# Redesigning the loops of a nanobody against a cofactor biosynthesis domain

The starting design is a 117-residue nanobody that sets all three CDR loops against its target, a dinitrogenase iron-molybdenum cofactor biosynthesis domain-containing protein from Bacteroidota. All structures and outcomes here are model predictions, not experimental results.

Target: MSKKKLAMPLENGYLAQHFGHSREFAFFEIEDNKIVKEYRQEPPPHAEGTIPRWLVQNQATDILVGGIGPKAIEILYNQGINVYVGVAVDEAVNLALDFINGDLKFGQNYCHH

Starting nanobody: QVQLVESGGGLVQSGDSLRLSCTASGRTFGIITMGWYRQAPGKRRELVADIISGILKNYADSVKGRFTISRDNTKDTVYLQMNSLKPEDTAVYYCNAKNGALDKDYWGKGTQVTVSS

Structure prediction before any mutation:
């Protein structure tokens, strides 16, 4: 059975553009491709490594962000967390449903120019 | 379903360069990692290089400094620039793509690289 916990930084209920400056994260617990729980938490103060460690402590498996640096990606990846960079701004639940359905767009992968 | 098509393999001399490319087509949303594996006759398939989230690059020790991976996110295409090729680089090179949300790996059919002395 597949269990995932999807995390994303929020700003006013929408995906925040920067990983490290958000004061609220949404978490979606996903079992068998269904959202079984949603909750919000305030992250610790931004400092080197604090937010990645906090995400590990919350058992996040996947993170959606607009922007993030390679050091933060490396920390998260080494802990087994997938990071989806360049995700378009949308409401948290819409992004979670796109993720579940395998339709999540990120990194502007589908810009044909 | 995702299809991966490799190109750029061939027969070259020691010291030459080759550039492999791999284009993903089909339902390509959610692919978080693309990369290259290789398998020589009688050996296990090994990771050569991958690129994670379009940003983090990893290389096998045997190719560091000689090979460069890159990804064109606008075309779902990954490249492997192989410089200073050696006979021990001779193998079938396979493109790989991973979808993290679906927990699925996709593999190309492979392209032969042969390096003669």
């Amino acid at each position: 059975m597949s269990k995932k916990k999807l995390a994303m930084p929020l700003e006013n209920g929408y995906l925040a553009q920067h990983f490290g400056h958000s004061r609220e994260f949404a978490f979606f617990e996903i079992e068998d491709n269904k959202i079984v729980k949603e909750y919000r938490q305030e992250p610790p103060p931004h400092a080197e490594g604090t937010i990645p460690r906090w995400l590990v402590q919350n058992q996040a498996t996947d993170i959606l962000v607009g922007g993030i640096g390679p050091k933060a990606i490396e920390i998260l990846y080494n802990q087994g967390i997938n990071v989806y960079v360049g995700v378009a701004v949308d409401e948290a639940v819409n992004l979670a449903l796109d993720f579940i359905n395998g339709d999540l767009k990120f990194g502007q992968n589908y810009c044909h120019h | 379903q995702v299809q991966l098509v490799e190109s750029g393999g061939g027969l070259v001399q020691s010291g030459d360069s080759l550039r492999l490319s791999c284009t993903a087509s089909g339902r390509t949303f959610g692919i978080i990692t693309m990369g290259w594996y290789r398998q020589a006759p009688g050996k296990r398939r090994e990771l050569v290089a991958d690129i994670i989230s379009g940003i983090l690059k990893n290389y096998a020790d045997s190719v560091k400094g000689r090979f460069t991976i890159s990804r064109d996110n606008t075309k779902d295409t990954v490249y492997l620039q192989m410089n200073s090729l050696k006979p021990e680089d001779t193998a079938v090179y396979y493109c790989n793509a991973k979808n993290g949300a679906l927990d699925k790996d996709y593999w190309g059919k492979g392209t032969q690289v042969t390096v003669s002395s």

Numbering is sequential along each chain, not by an antibody scheme. In CDR1, R27 and F29 meet the target loop around D103, while I32 lies on the target's N82–Y84 strand. In CDR2, I52, I55 and L56 cover the target helix carrying I73 and Y77, and S53 hydrogen-bonds to the backbone of target V83. In CDR3, the backbones of G100 and A101 bond to target K4 and Y84, and the nanobody's D103 forms a salt bridge with K4.

Each variant is compared with the working design, the best one so far.

## S53L

What happens when this CDR2 serine becomes leucine?

Prediction: S53L underperforms in silico. The serine bonded to the backbone of target V83, and with leucine the model cannot place the nanobody reliably. Leucine has no hydroxyl and may be too bulky here.

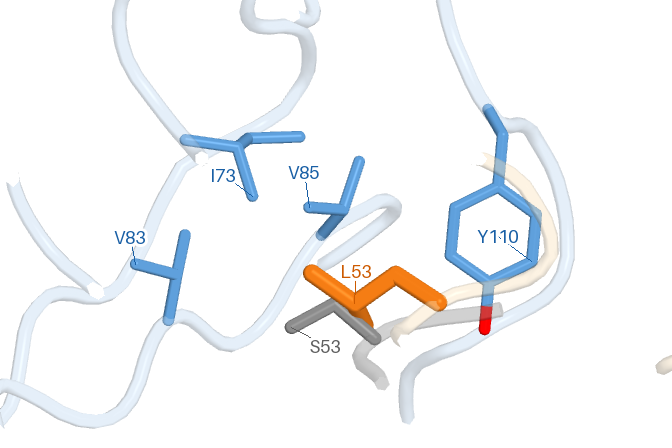
S53L near target I73, V83 and V85, with the old side chain gray, the new one orange and target residues blue. These views use one predicted model apiece and draw its polar contacts as dashes; a bond that most other predictions lack is treated as absent in the text.

## N58R

How does arginine fare at CDR2 position 58?

Prediction: The calculation favors N58R, which joins the working design. Asparagine had no lasting contact, whereas arginine lies against target Y77, plausibly because its length and flat, charged tip suit an aromatic ring. The pose also shifts: CDR1 gives up R27's salt bridge and F29's contacts with target D103 and K105, but gains target G102 and F106, while S53 reaches target I73.

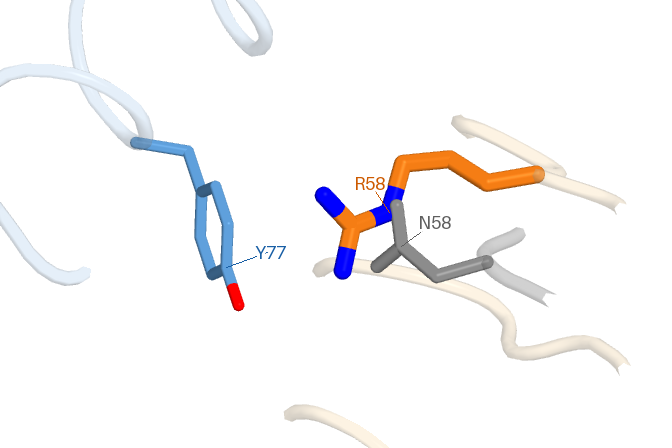
N58R with target Y77.

## G30Y

What does tyrosine do in place of this CDR1 glycine?

Prediction: G30Y is about level by the score and is not kept. Glycine only grazed target Y84 and F106. In a shifted pose, tyrosine nestles against both, along with target F99, G102 and L104, and hydrogen-bonds to nearby target backbone. These added contacts leave the flat result unexplained.

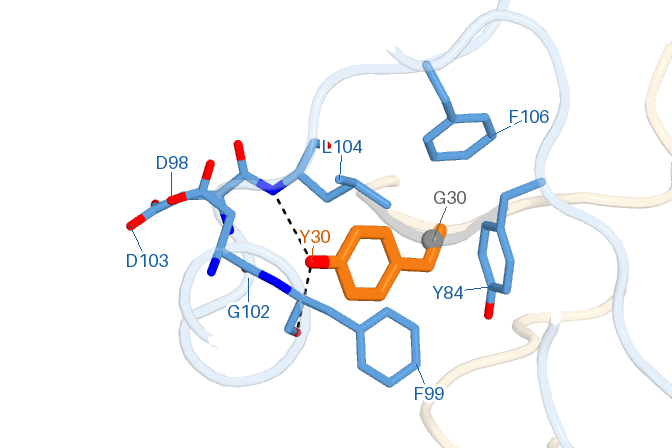
G30Y among target Y84, F99, L104 and F106.

## L56M

Can methionine stand in for this CDR2 leucine?

Prediction: L56M is predicted to bind far worse. Leucine rested on target I73 and E74, and methionine yields no dependable pose. Both are hydrophobic, so leucine's branched, less flexible shape may be what suits this helix.

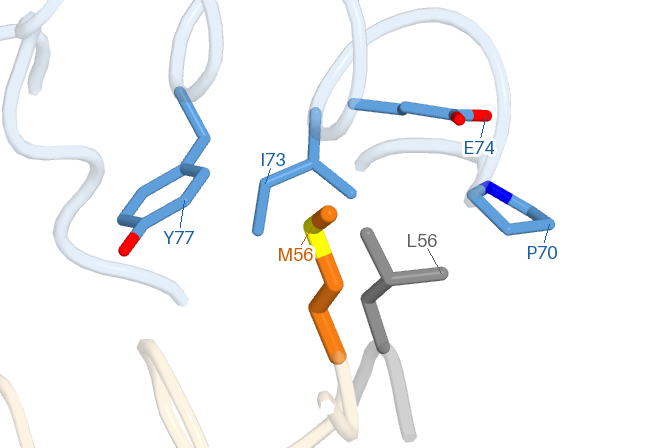
L56M beside target P70, I73, E74 and Y77.

## F29W, S53A and A101R

What comes of one change in each CDR?

Prediction: The trio outperforms in silico, and all three changes carry forward. W29 touches target G102, as phenylalanine did. A53 loses serine's hydrogen bond but stays against target I73 and V83. R101 keeps the backbone bond to target Y84, leans on F99 and bonds to the backbone of F99 and I100. A positive charge could suit the exposed carbonyls at that helix end, but no single change can take the credit.

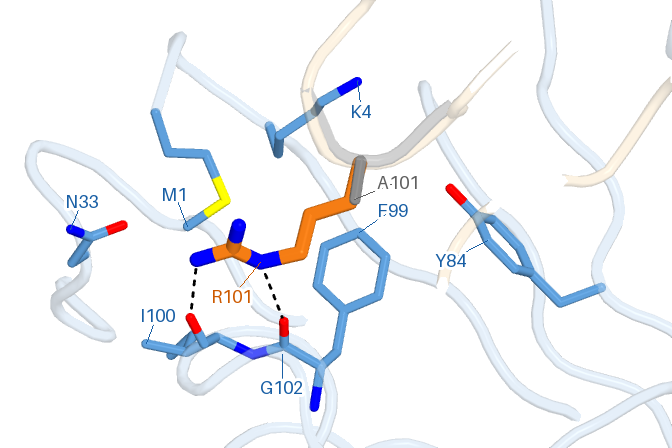
A101R near target Y84, F99 and I100.

## R101L

How does leucine compare at CDR3 position 101?

Prediction: R101L is inferior by the score. Leucine retains the backbone bond to target Y84 and the packing on F99, but loses arginine's bonds to the backbone of F99 and I100. That suggests the polar tip contributes.

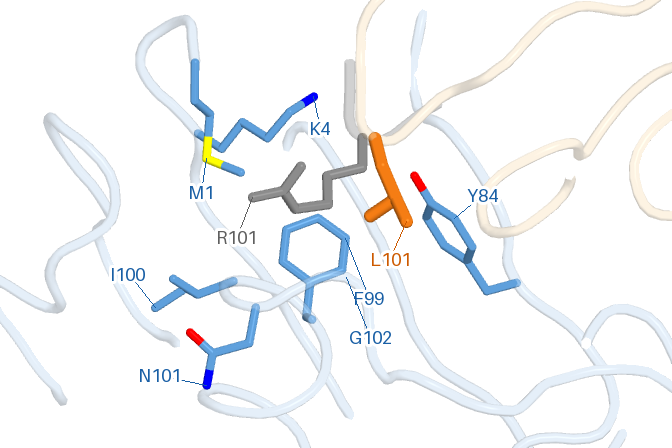
R101L near target Y84, F99 and I100.

## I31V

Does shortening this CDR1 isoleucine matter?

Prediction: The calculation sees little difference, so I31 stays. Either residue merely brushes target F106, which may explain the tolerance. Elsewhere, nanobody K75 and R101 pick up target Q108 and G102 without evident benefit.

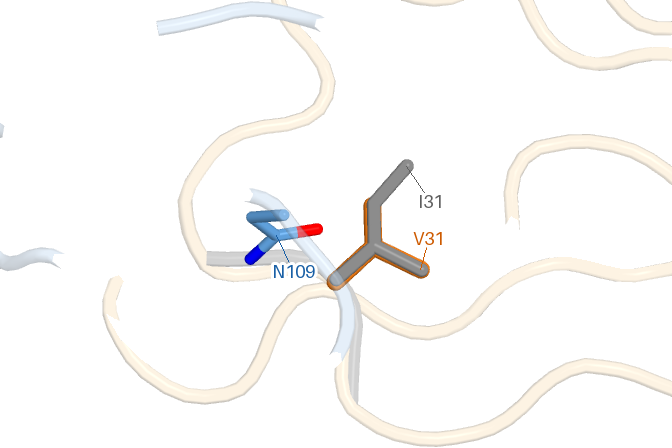
I31V with target N109.

## I31Y, G100P and R101N

What follows from one CDR1 change and two in CDR3?

Prediction: This variant is strongly disfavored by the calculation. Y31 remains peripheral. P100 touches target N82 but loses glycine's backbone bonds to K4 and N82; proline has no amide hydrogen and restricts the loop. N101 still bonds to target Y84 and F99, but not I100. The pose moves and the salt bridge to target K4 disappears. Proline is a plausible culprit, though it is not tested alone.

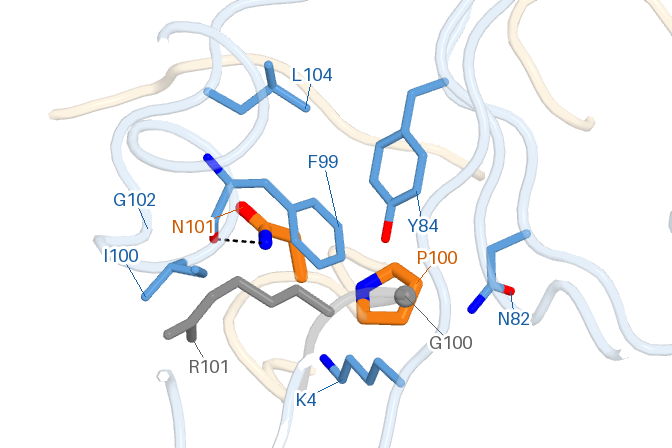
R101N and G100P near target K4, N82, Y84 and F99.

## I55Y

What about an aromatic ring at CDR2 position 55?

Prediction: I55Y is predicted to impair binding. Isoleucine sat on target I73 and V85. Tyrosine keeps I73, reaches target Y110 and H112, and bonds to the backbone of I68, but leaves V85. Compact hydrophobic packing may be worth more than that reach.

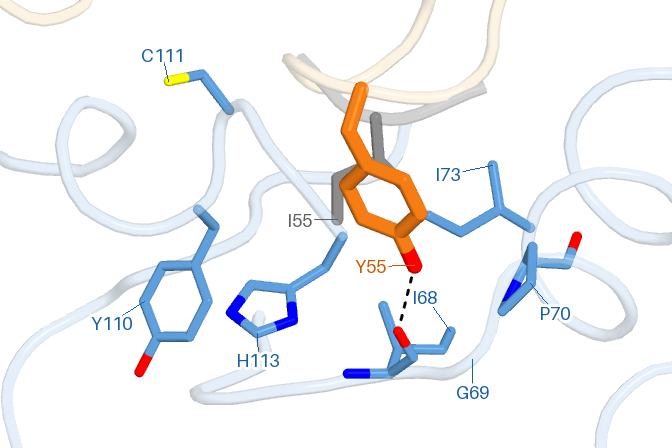
I55Y among target I68, I73 and Y110.

## A53P

How does proline fare at CDR2 position 53?

Prediction: A53P underperforms badly in silico. Alanine fitted against target I73 and V83, but proline holds no persistent contact. The nanobody shifts, bringing T33 to target Y77 and R58 to target N78. Proline's ring may distort the loop.

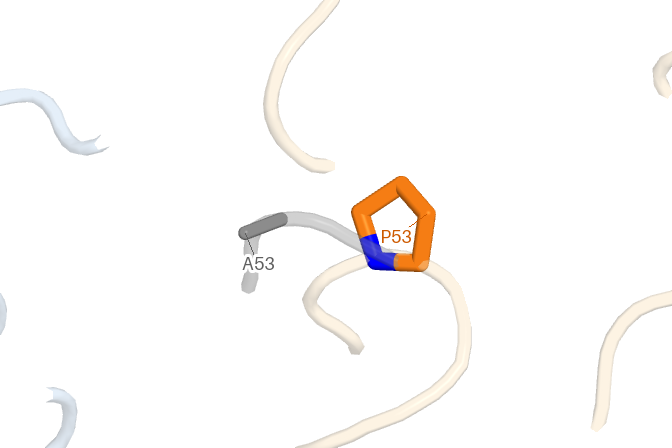
A53P, with the old nanobody laid onto the new pose and no target residue near enough to draw.

## G100N

What if this CDR3 glycine becomes asparagine?

Prediction: G100N is far inferior by the score. Glycine's backbone bonded to target K4 and N82, and with asparagine no convincing complex emerges. This close approach may need glycine's flexibility or its lack of a side chain.

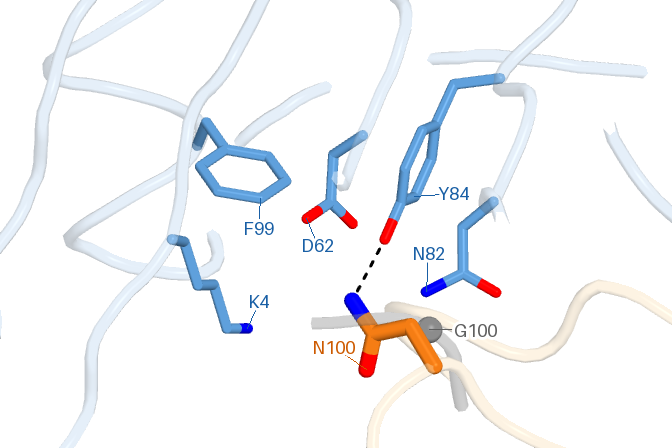
G100N near target K4, D62 and N82.

## A53L

How does leucine at position 53 compare with alanine?

Prediction: The calculation heavily disfavors A53L. Alanine's fit against target I73 and V83 gives way to an uncertain pose. Since leucine also fared worse than serine, limited space is the likely explanation.

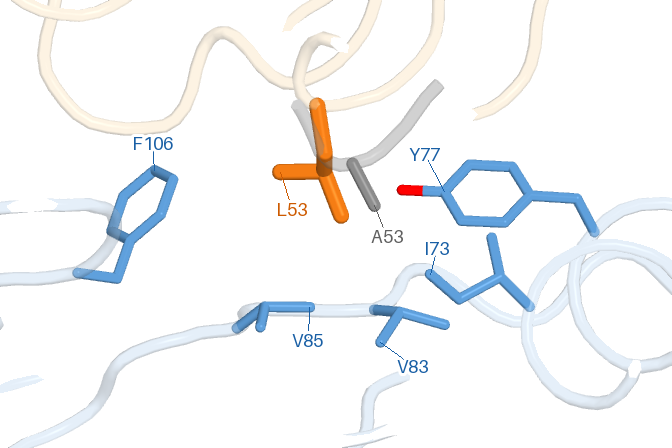
A53L among target I73, Y77, V83 and V85.

## I52K, G54F and R101V

What do two CDR2 changes and a CDR3 valine produce?

Prediction: Together they are predicted to bind much worse, and the model settles on no pose. Lysine puts a charge where I52 lay on target Y77, phenylalanine adds bulk where G54 had no stable contact, and valine removes R101's polar tip from target F99 and I100. Any of these could be responsible.

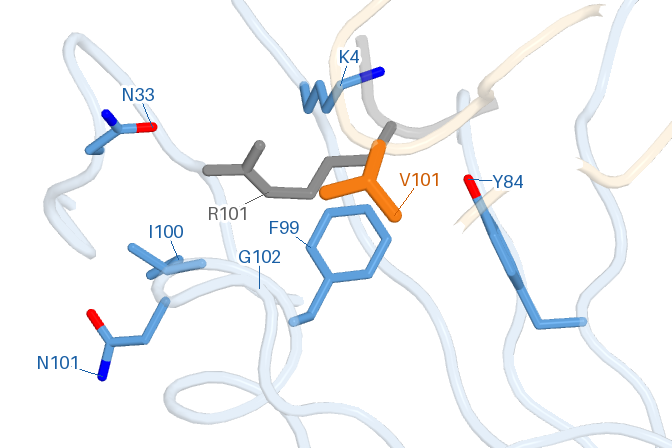
R101V near target Y84, F99 and I100.

## G30Y, R58K and G100D

What results from a change in every loop?

Prediction: The combination is far inferior by the score, with no trustworthy pose. G30Y was neutral in an earlier background, so suspicion falls on the others: lysine alters the group that met target Y77, and aspartate replaces the glycine bonded to target K4 and N82. The latter would echo G100N.

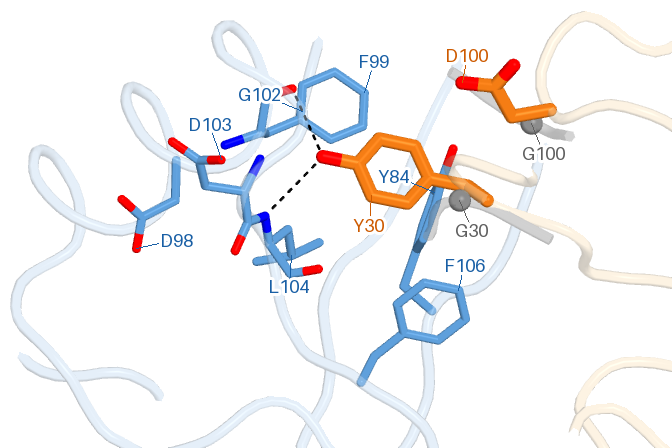
G30Y and G100D with target Y84, F99, L104 and F106.

## W29L, I52V and A53R

What happens with two smaller side chains and one larger?

Prediction: This set is predicted to impair binding severely, and its placement is unresolved. It shrinks the residues that touched target G102 and Y77, and puts arginine where alanine met target I73 and V83. Crowding at position 53 would fit the leucine results, but the effects cannot be separated.

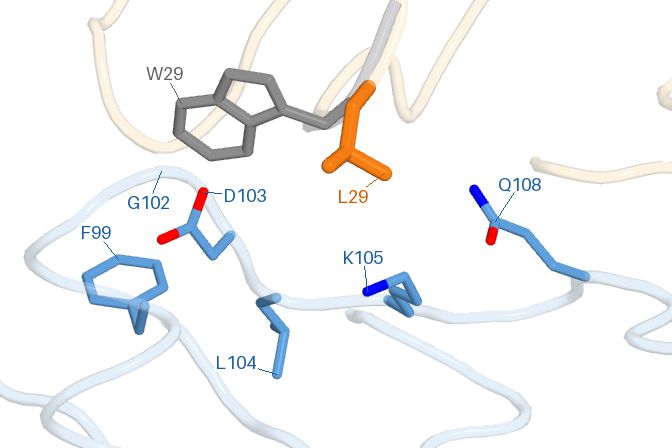
W29L beside target F99, G102 and L104.

## R101K

How does lysine compare with arginine in CDR3?

Prediction: R101K is superior by the score and enters the working design. Lysine gives up the bond to target F99's backbone but keeps the F99 packing and the bonds to Y84 and I100. It adds packing on I100, a hydrogen bond to target N33 and a backbone bond to K4. Nanobody W29 also gains target F99, L104 and F106. The slimmer charged tip may let both loops seat more closely.

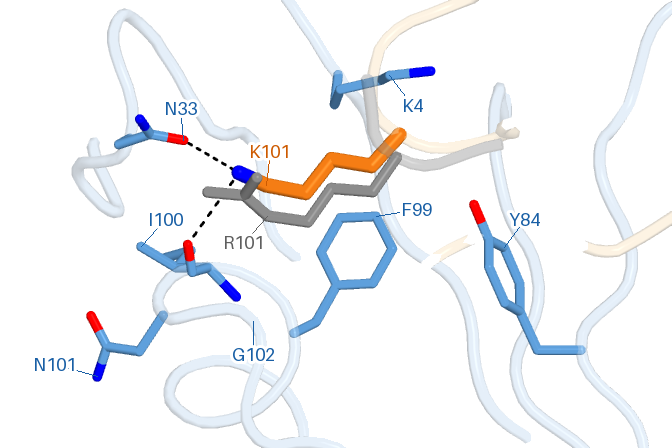
R101K among target K4, N33, Y84, F99 and I100.

## I32L, L56P and K101Y

What do leucine, proline and tyrosine do across the three loops?

Prediction: They underperform by a wide margin in silico, leaving no credible pose. The changes reshape I32 against target N82, Y84 and F106, constrain the loop where L56 met target I73 and E74, and remove K101's charge near target N33 and I100. Their individual costs are unknown.

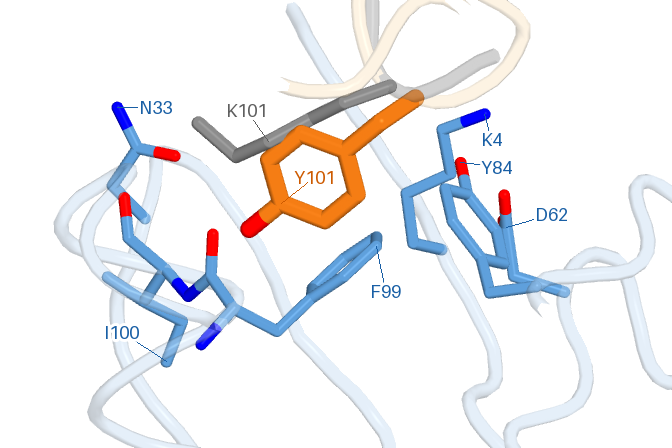
K101Y near target N33, F99 and I100, with the variant laid onto the earlier design's pose.

## The overall best design

The R101K variant finishes on top, differing from the start by F29W, S53A, N58R and A101K. It is predicted to bind far better than the starting design, with a moderately confident interface.

Final nanobody: QVQLVESGGGLVQSGDSLRLSCTASGRTWGIITMGWYRQAPGKRRELVADIIAGILKRYADSVKGRFTISRDNTKDTVYLQMNSLKPEDTAVYYCNAKNGKLDKDYWGKGTQVTVSS

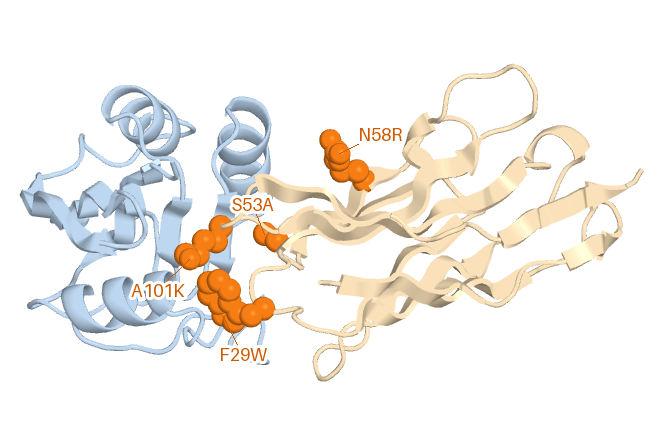
The final complex, with the target pale blue, the nanobody pale orange and side chains that differ from the start as orange spheres.

## What this target wants

The predictions favor hydrophobic coverage from CDR1 and CDR2. W29 lies on target F99 and the G102–F106 loop, and I32 on target N82, Y84 and F106, though neither position is tested alone. Branched I52, I55 and L56 cover the target's I73 helix, and position 53 appears to need a small side chain. Arginine is favored over asparagine at 58, although its contact with target Y77 is not a steady feature of the final model.

In CDR3, the predictions favor glycine at 100 for backbone bonds to target K4 and N82, and a long, positive side chain at 101, preferably lysine, beside target N33, F99 and I100. Nanobody D103 supplies the salt bridge to target K4.

The calculations argue against bulk or proline at 53, tyrosine at 55, methionine at 56, replacing G100, and a purely hydrophobic side chain at 101. Extra contacts alone, as at position 30, do not ensure a better prediction.